# Mutating an antibody Fv against a YceI family protein

A tryptophan in a loop of the target, a YceI family protein from Betaproteobacteria, marked the site where two of the antibody's heavy-chain loops converged. All structures and binding outcomes described here were computed, and none was measured.

Target sequence: MGALRYGLAGLLLSAGLAAQAQTVDLAKSQLKFTFKQEEVPVEGQFRKFAAQVSFDPAKPEAGKAEVSVELSSVDGGSPDATGELGKKSWFDSAHFPQAKFSASGFKALGGGKFQAPGKLSLKGKTLPVTVTFTSKPEGKGLLLTGSTTVNRLAFAVGDGVWADTDSVADAVQVQFKLLVNP

Starting heavy and light variable domains: VH: QVQLQQSGPRLVRPSQTLSLTCAISGDSVSRGLIYWSWIRQSPSRGLEWLGRTIGARSFFNDYAVSVKSRITVNPDTSRNQFTLQLNSVTPEDTALYYCARSRPNFFMVHSLKFDYWGQGTLVTVSS VL: QSALTQPASVSGSPGQSITISCTGTSSVVEYMDYLNWYQQHPDKAPKVLLYEVSKRPSGVSSRFSGSKSGNTASLTISGLQAEDQADYHCSSYASEGPQVFGGGTKLTVL

In silico complex, binder last:
């Protein structure tokens, strides 16, 4: 009686967890950003991040995403840019090792486009950020391709002498590809 | 177009203060991430960077170790210029003095390309 | 100054290629990627010729090229012309301060 109830409850919990888990293939996924220094585009990327995505294009309102980014994995396009991005005036990655994005309740925009309203936690601040993406079949999974714009100074990223928006633009374009497998 | 126009005395006596001015047109001394430097040239030492003021909402200064105890670089936003003060001069401070502009590259933050220079002021330090 | 070492002089004939070296000491060796070259004609201020080793500003002839190997940067002038007769200075970031200059090289066009 007790062992059977415990076994059945354990089995149902295991089945429930397995049935809800889509996986993100990080080897075929990427997370990039672009900003301008004096009108010259500067492109960077994060080489280490984790993502949990639950998304069905037929039921976007049930969509959920949790993304965690290792800020020390940033590649700023050069050793100097990479080094600067880790410093206190930028990510302060020694104090704030991760950026986190969470979203739920996605919206269909038509034409295979979707919107993920969420929150970004970066450098100790949490602010609303909405991501727009498209979904395309890829093998047995979905390739999610999307973007958002983040105002870096709202998160105190690149403050001090770098806060001059005439020299380094406030707007940062964030772009991603996530391969999500069943 | 950015132009740097220098002014100041050509003769300074030993132990006095050398004071030079660099007037800026086509740019602003307070514009962020612009480095406004003083550089001198002599036959014995060649080109020698002395110091800078860094344009921002609050100015930051850096000075060469060799002159750090004697040098001040002062921005003046109302006149759009910056000055060099070098205290307690000796004949070894006799040189051709230049002001120059540079800006950092985010990919190479220590790369200082001096893209605009003043015309130069020959300062003689003698009794 | 011993942080950046240049030959005192070099010479060449019109149409030839010449190279000017700039060698960094330990205080500069890890900063050689920041190395710039300046051309200075008599009674004129220096003019940036190359920056970050090999990059050319707009308006500088492709006859001027730069390279680096270990702690030595090289400025090469191909197709030497009379107006190339000038002083040439290298400059870089150094551990003891944000900017150091080489001693300069006088180029004579024969």
């Amino acid at each position: 009686m007790g062992a059977l109830r415990y076994g059945l409850a354990g089995l149902l919990l295991s089945a429930g967890l397995a049935a809800q888990a889509q996986t993100v293939d990080l080897a075929k996924s990427q997370l990039k950003f672009t900003f301008k220094q004096e009108e010259v585009p500067v492109e960077g990327q994060f080489r280490k991040f984790a993502a949990q995505v639950s998304f069905d294009p037929a039921k976007p309102e049930a969509g959920k995403a949790e993304v965690s980014v290792e800020l020390s994995s940033v590649d700023g396009g050069s050793p100097d840019a990479t080094g600067e991005l880790g410093k206190k005036s930028w990510f302060d990655s020694a104090h704030f090792p991760q950026a986190k994005f969470s979203a739920s309740g996605f919206k269909a925009l038509g034409g295979g486009k979707f919107q993920a309203p969420g929150k970004l936690s970066l450098k100790g601040k949490t602010l609303p950020v909405t991501v727009t993406f498209t979904s395309k079949p890829e093998g047995k999974g979905l390739l999610l391709t999307g973007s958002t714009t983040v105002n870096r100074l709202a998160f105190a990223v690149g403050d001090g002498v770098w806060a001059d928006t005439d020299s380094v633009a406030d707007a940062v374009q964030v772009q991603f590809k996530l391969l999500v497998n069943p | 177009q950015v132009q740097l126009q220098q002014s100041g005395p050509r003769l300074v006596r030993p132990s006095q203060t050398l004071s030079l001015t660099c007037a800026i047109s086509g740019d602003s001394v307070s514009r962020g991430l612009i480095y406004w430097s003083w550089i001198r040239q002599s036959p014995s030492r060649g080109l020698e960077w002395l110091g800078r003021t860094i344009g921002a909402r609050s100015f930051f200064n850096d000075y060469a170790v060799s002159v750090k105890s004697r040098i001040t670089v002062n921005p003046d936003t109302s006149r759009n210029q910056f000055t060099l003060q070098l205290n307690s001069v000796t004949p070894e401070d006799t040189a051709l003095y230049y002001c120059a502009r540079s800006r950092p590259n985010f990919f190479m933050v220590h790369s200082l390309k001096f893209d605009y220079w003043g015309q130069g002021t020959l300062v003689t330090v003698s009794s | 100054q011993s942080a950046l070492t240049q030959p005192a002089s070099v010479s060449g004939s019109p149409g030839q290629s010449i190279t000017i070296s700039c060698t960094g000491t330990s205080s500069v060796v890890e900063y050689m990627d920041y190395l710039n070259w300046y051309q200075q004609h008599p009674d004129k201020a220096p003019k940036v010729l190359l920056y970050e080793v090999s990059k050319r500003p707009s308006g500088v002839s492709s006859r001027f090229s730069g390279s680096k190997s270990g702690n030595t940067a090289s400025l090469t002038i191909s197709g030497l012309q009379a107006e190339d007769q000038a002083d040439y200075h290298c400059s870089s970031y150094a551990s003891e301060g944000p900017q150091v200059f080489g001693g300069g090289t006088k180029l004579t066009v024969l």

Residues are numbered sequentially along each chain, without an antibody numbering scheme. The tryptophan, target Trp162, touched heavy Leu33 from CDR-H1 and heavy Phe106 and Val109 from CDR-H3. CDR-H3 also reached the target strand residue Gln37 and the helix carrying Asp80, where light Tyr34 joined the interface. Each variant added one mutation to the template, meaning the best design up to that point.

## Heavy Met108 to Lys

Heavy Met108, in CDR-H3, only grazed target Asp80. In the presence of lysine, predicted binding appeared diminished, and the template kept methionine.

The variant could not be placed on the target with confidence. A positive charge near an aspartate looks attractive on paper, but it was not enough in this template, and the contacts did not show why.

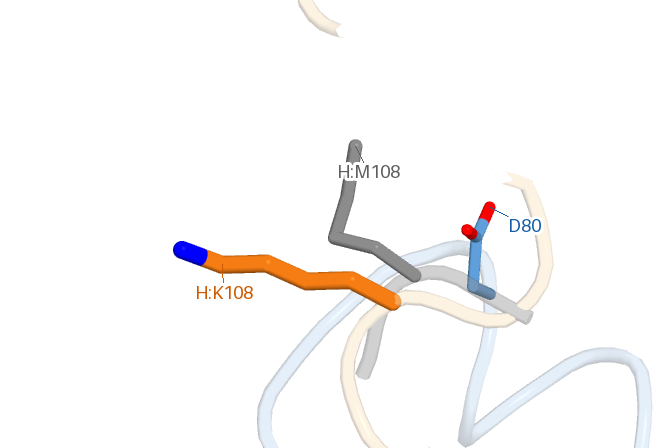
Heavy Met108 to Lys beside target Asp80, with the old side chain in gray, the new one in orange and target residues in blue. Only one of the repeated predictions is pictured each time, with dashes for its possible hydrogen bonds; the description keeps to bonds found in a majority of the models.

## Heavy Phe106 to Leu

Heavy Phe106, in CDR-H3, nestled among target Phe35, Val42, Ala81, Glu84, Leu85, Trp90 and Trp162, and made a backbone hydrogen bond with Gln37. The leucine variant's predicted affinity was lower than the template's, so phenylalanine stayed.

No reliable binding geometry emerged. Leucine is hydrophobic too, but it is smaller and lacks a flat ring, so it probably filled this largely nonpolar pocket less well.

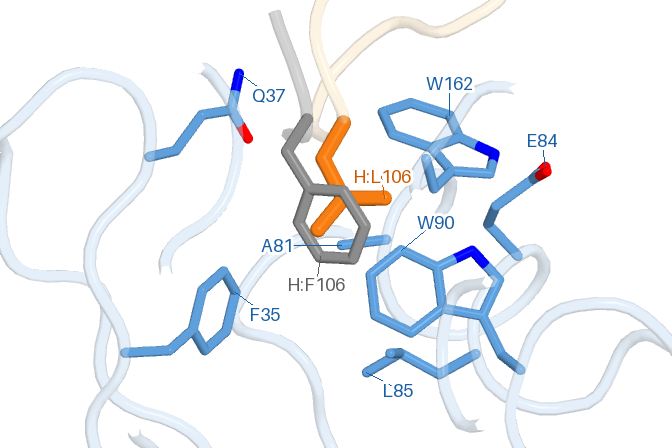
Heavy Phe106 to Leu among target Phe35, Leu85, Trp90 and Trp162.

## Heavy Asn105 to His

Heavy Asn105, the preceding CDR-H3 residue, made only glancing contact with target Gln37. Histidine left the antibody a weaker predicted binder and was not kept.

The variant's position on the target was uncertain. So faint a contact did not explain the loss, although asparagine may have mattered to the shape of the loop.

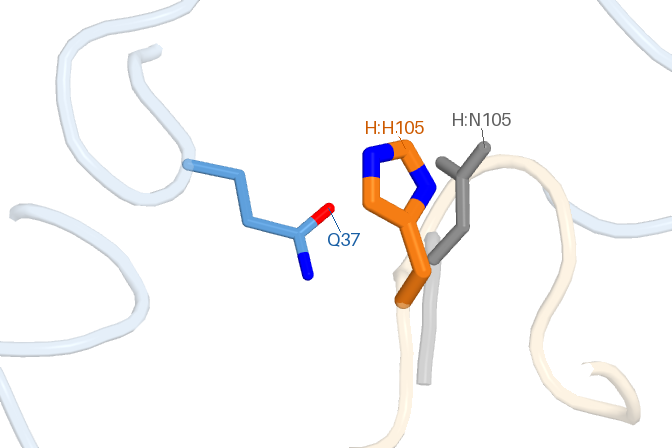
Heavy Asn105 to His next to target Gln37.

## Heavy Asn105 to Gln

Glutamine preserved the amide of heavy Asn105, at the fringe of target Gln37, while adding a methylene group. This variant seemed, by prediction, to bind less strongly than the template, and it was dropped.

It gave no dependable complex. An amide alone was apparently insufficient, which suggested that side-chain length or backbone preference counted too.

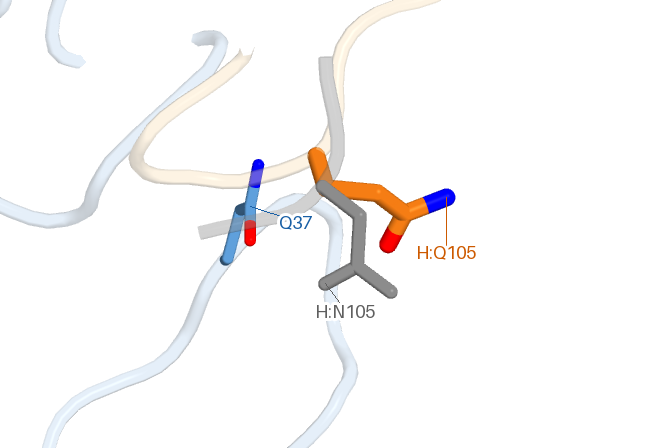
Heavy Asn105 to Gln near target Gln37, with the variant superimposed on the template's pose.

## Heavy Phe107 to Gly

Heavy Phe107, in CDR-H3, lay against target Val42, Gly77 and Ser78, with a backbone hydrogen bond to Ser78. Here glycine lowered predicted binding, and the template was unchanged.

The bound arrangement was unresolved. Glycine removes the side chain and frees the backbone, so lost packing and a floppier loop were both plausible causes.

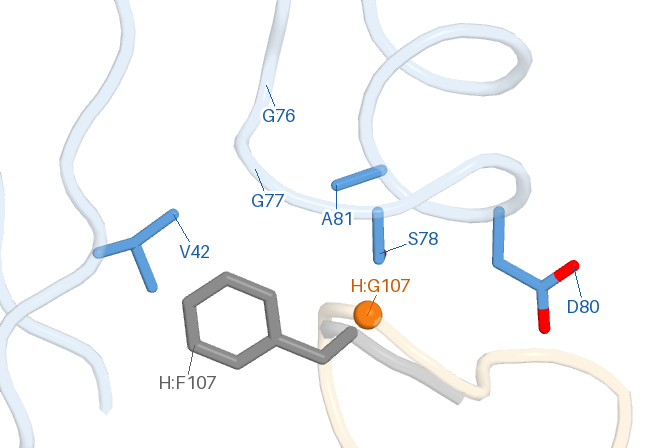
Heavy Phe107 to Gly with target Val42, Gly77, Ser78 and Ala81.

## Heavy Gly32 to Pro

Heavy Gly32, in CDR-H1, used its backbone to hydrogen-bond with target Asp164 and Ser167. Predicted binding with proline worsened, so glycine remained.

No convincing placement was found. Proline has no backbone amide hydrogen and cannot adopt many of the angles open to glycine, and either limitation could have disturbed the approach to this target loop.

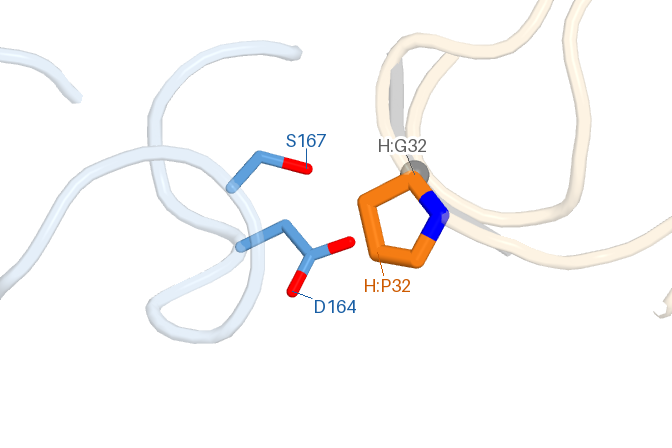
Heavy Gly32 to Pro near target Asp164 and Ser167, with the variant overlaid on the template's pose.

## Heavy Phe107 to Leu

Leucine replaced the ring of heavy Phe107, which rested on target Val42, Gly77 and Ser78. In its presence, predicted binding appeared greatly enhanced, and this variant became the template.

Heavy Leu107 kept the backbone hydrogen bond and packing with target Ser78, but no longer packed against Val42 or Gly77. Added contact therefore could not explain the gain. A medium-sized hydrophobic side chain may have fitted beside this target loop more easily than a ring, while giving support that glycine could not.

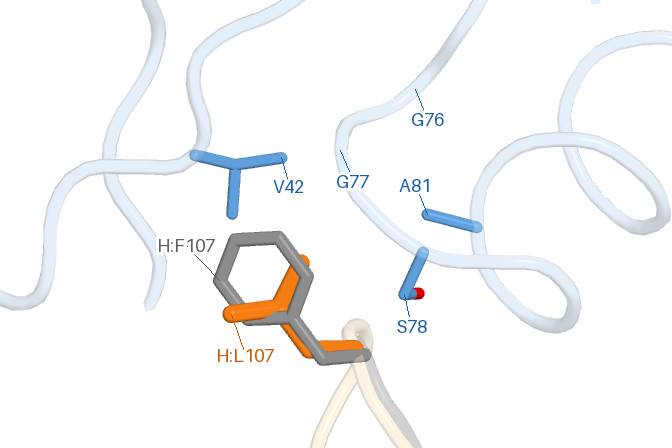
Heavy Phe107 to Leu beside target Val42, Gly77 and Ser78.

## Heavy Leu107 to Pro

Heavy Leu107 met target Ser78 through both packing and a backbone hydrogen bond. With proline there, computed affinity was far lower than the template's, and leucine was retained.

The antibody had no well-defined position on the target. Proline's ring may have disrupted the backbone geometry needed for that hydrogen bond, or shifted the adjacent heavy Phe106.

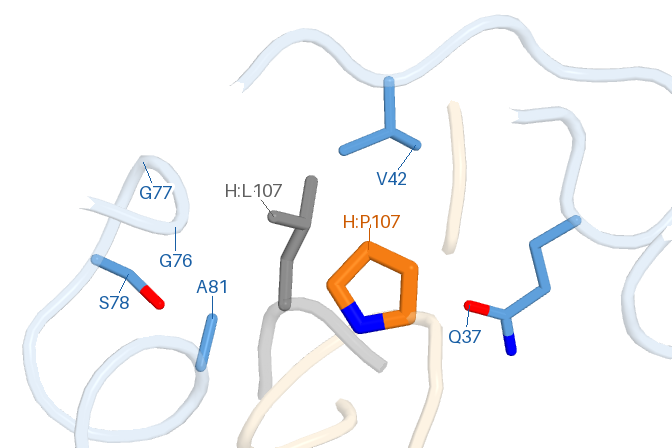
Heavy Leu107 to Pro with target Gln37, Val42, Ser78 and Ala81.

## Heavy Gly32 to Tyr

Tyrosine put a large ring on heavy Gly32, the backbone partner of target Asp164 and Ser167. The mutation left the antibody a much weaker predicted binder and was discarded.

Heavy Tyr32 packed against target Val161, but the backbone hydrogen bonds were gone. Together with the proline result, this suggested that glycine's small size or flexibility allowed a close approach worth more than the new hydrophobic contact.

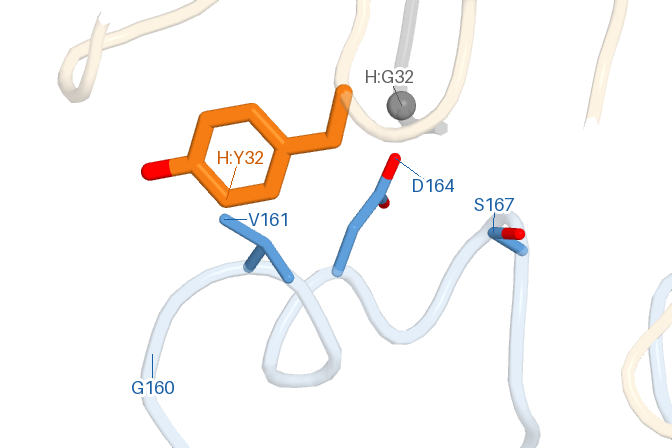
Heavy Gly32 to Tyr near target Gly160, Val161, Asp164 and Ser167.

## Heavy Phe106 to Met

Methionine substituted a flexible chain for heavy Phe106 in the pocket lined by target Phe35, Trp90 and Trp162. The variant seemed to bind less strongly than the template in the prediction, and it was not carried forward.

Heavy Met106 still touched target Ala81, Glu84, Leu85, Trp90 and Trp162, and formed a backbone-to-backbone hydrogen bond with Ala81. However, it lost the packing with Phe35 and Val42 and the bond to Gln37. Elsewhere, heavy Leu107 reached target Val42, while backbone bonds from heavy Gly32 to target Ser167 and heavy Pro104 to target Gln37 disappeared. Phenylalanine probably bridged the pocket's helix and strand walls better than either aliphatic replacement.

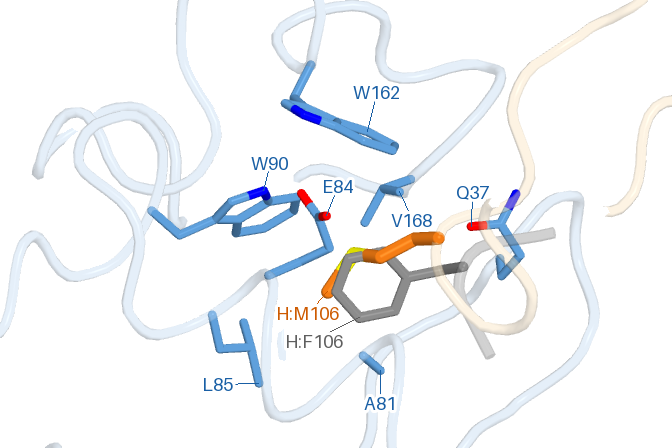
Heavy Phe106 to Met among target Gln37, Ala81, Leu85, Trp90 and Trp162.

## Heavy Asn105 to Ser

Serine shortened heavy Asn105, which only brushed target Gln37, while keeping it polar. Here the mutation sharply lowered predicted binding, and asparagine stayed.

The modelled complex was too uncertain to interpret. Because a smaller residue also lost ground, excess bulk could not be the whole explanation at this position.

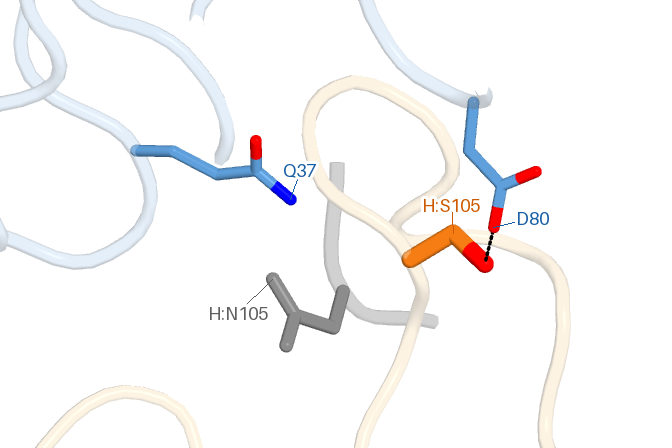
Heavy Asn105 to Ser with target Gln37 and Asp80.

## Heavy Asn105 to Trp

Tryptophan brought a broad aromatic surface to where heavy Asn105 skimmed target Gln37. Predicted binding with it worsened greatly, leaving the template as it was.

Again no trustworthy pose emerged. Histidine, glutamine, serine and tryptophan had all fared worse despite their different chemistry. Asparagine often stabilizes tight turns, so a role in shaping CDR-H3 was a reasonable inference, though the contacts did not establish it.

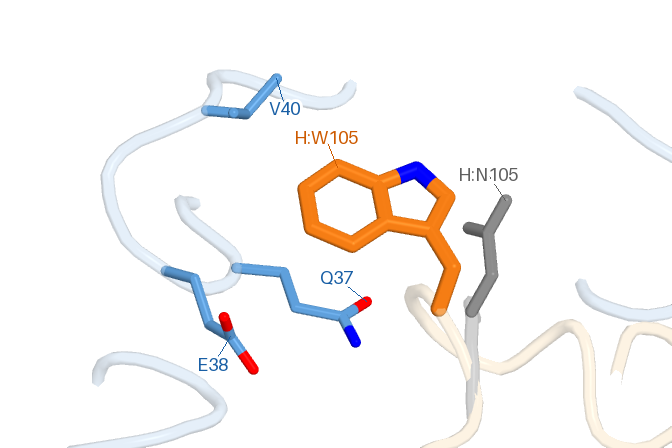
Heavy Asn105 to Trp near target Gln37, Glu38 and Val40.

## Heavy Arg103 to Asn

Heavy Arg103, in CDR-H3, formed a salt bridge with target Glu38. In the presence of asparagine, computed binding appeared greatly diminished, so arginine was kept.

Heavy Asn103 made no consistent target contact, and the antibody adopted a different pose. The short, neutral side chain could not replace the charge pair, which may have helped to set the antibody's orientation.

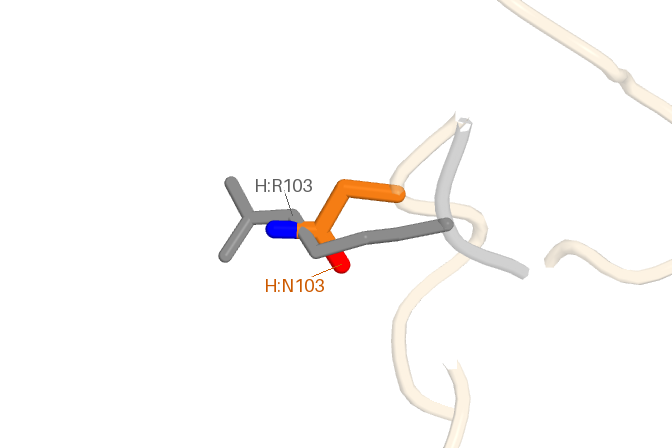
Heavy Arg103 to Asn, with the template overlaid on the variant's pose and no target residue near enough to draw.

## Heavy Pro104 to Glu

Heavy Pro104, in CDR-H3, made a backbone hydrogen bond with target Gln37. The glutamate variant's expected affinity was far lower than the template's, and it was set aside.

Its binding mode could not be assigned reliably. The negative charge may have been repelled by target Glu38, or been costly to bury against nonpolar surface.

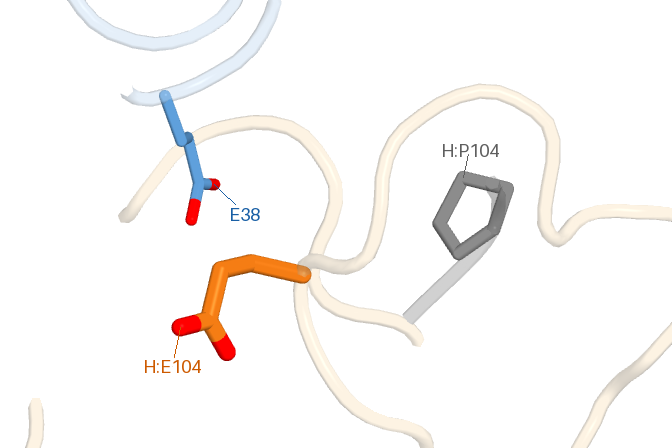
Heavy Pro104 to Glu near target Glu38, with the variant superimposed on the template's pose.

## Heavy Met108 to Lys alongside Leu107

Heavy Met108, still in marginal contact with target Asp80, was mutated to lysine again, now in the template carrying heavy Leu107. The mutation left the antibody a stronger predicted binder, and the variant became the template.

Heavy Lys108 itself only grazed Asp80, with no salt bridge. Its neighbors made the new contacts: heavy Leu107 packed against target Val42, and heavy His110 gained a backbone hydrogen bond to target Asp80. Lysine probably acted indirectly, through how the loop settled. The same mutation had been unfavorable beside heavy Phe107, so a result in one template need not transfer to another.

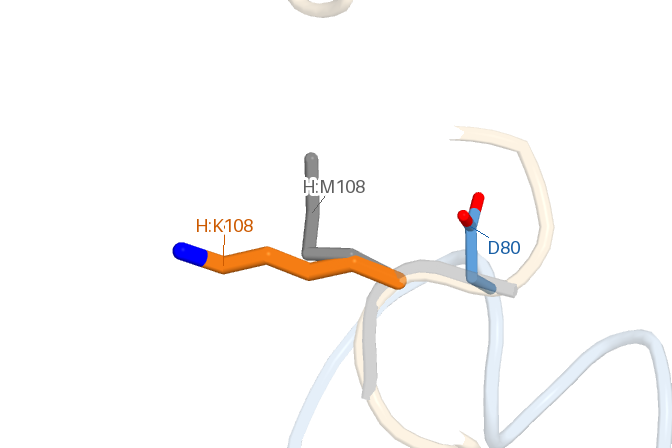
Heavy Met108 to Lys next to target Asp80.

## Heavy Pro104 to Leu

Leucine replaced the constrained ring of heavy Pro104, whose backbone bonded to target Gln37. In the prediction, this variant seemed to bind much more strongly than the template, and it took over that role.

Heavy Leu104 preserved the Gln37 bond and added packing against target Trp162. In CDR-H1, heavy Leu33 gained contact with target Gln37 and Val168 while leaving Val161, and heavy Gly32 lost its bond to target Ser167. The likely benefit was a nonpolar side chain long enough to cover part of the tryptophan, a job for which charged glutamate was poorly suited.

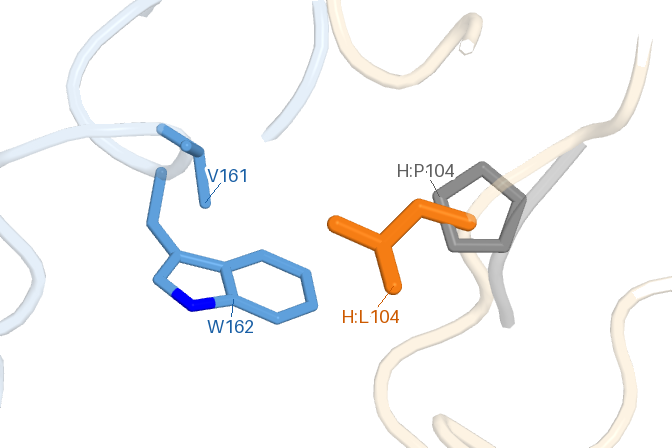
Heavy Pro104 to Leu beside target Val161 and Trp162.

## Heavy Phe60 to Ile

Heavy Phe60, in CDR-H2, leaned on target Gly160 and Val161. Here isoleucine kept predicted binding about steady, and the template retained phenylalanine.

Heavy Ile60 touched the same residues. Heavy Leu104 also reached target Val161, and heavy Asn105 hydrogen-bonded to target Gln37, without a clear net benefit. This patch apparently accepted either an aromatic or a branched hydrophobic partner.

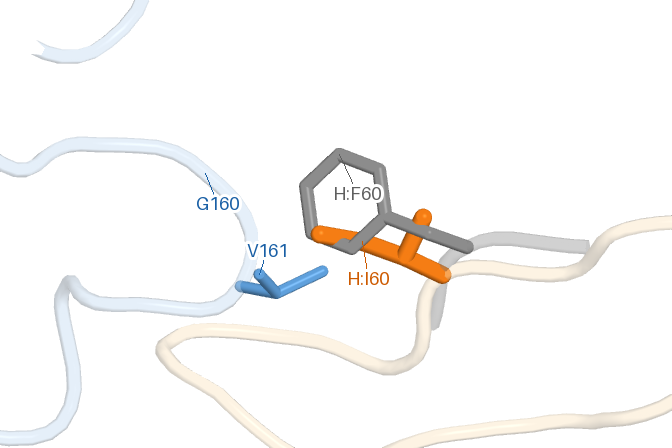
Heavy Phe60 to Ile against target Gly160 and Val161.

## The design with heavy Leu104, Leu107 and Lys108

The best design of the series combined heavy Phe107 to Leu, Met108 to Lys and Pro104 to Leu. It was predicted to bind far better than the starting antibody, and its interface was modelled with confidence.

Final sequences: VH: QVQLQQSGPRLVRPSQTLSLTCAISGDSVSRGLIYWSWIRQSPSRGLEWLGRTIGARSFFNDYAVSVKSRITVNPDTSRNQFTLQLNSVTPEDTALYYCARSRLNFLKVHSLKFDYWGQGTLVTVSS VL: QSALTQPASVSGSPGQSITISCTGTSSVVEYMDYLNWYQQHPDKAPKVLLYEVSKRPSGVSSRFSGSKSGNTASLTISGLQAEDQADYHCSSYASEGPQVFGGGTKLTVL

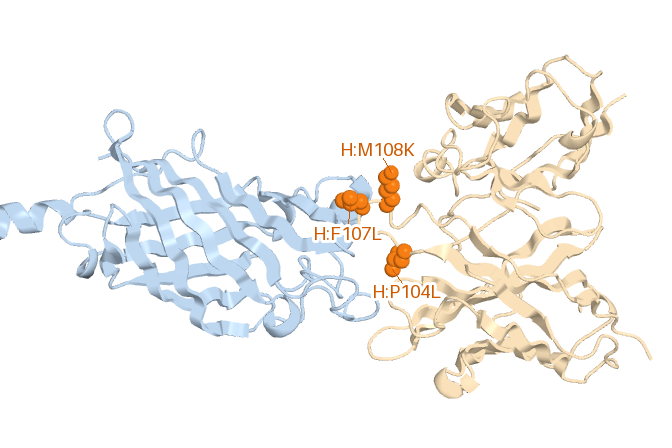
The whole final complex, with the target in pale blue, the antibody in pale orange and the side chains that differ from the start as orange spheres.

## What the predictions favored for this target

The predictions favored an interface carried mainly by CDR-H3: an aromatic heavy Phe106 in the hydrophobic pocket, a nonpolar heavy Leu104 against target Trp162, a medium-sized heavy Leu107 by target Val42 and Ser78, and a positive heavy Arg103 opposite target Glu38. They also favored two residues that scarcely met the target, heavy Asn105 and, once Leu107 was present, heavy Lys108.

Around this core, heavy Gly32 suited the close approach to target Asp164, and heavy position 60 accepted phenylalanine or isoleucine. In the final complex, heavy Arg57 paired with target Asp159, while heavy Val109, heavy His110 and light Tyr34 hydrogen-bonded to target Asp80, but these positions were never varied.

On the heavy chain, the predictions argued against replacing Asn105, trading the ring at 106 for leucine or methionine, removing the charge at 103, or placing an acid at 104. They likewise disfavored glycine or proline at 107 and proline or a bulky ring at 32, both positions where the backbone itself bonded to the target.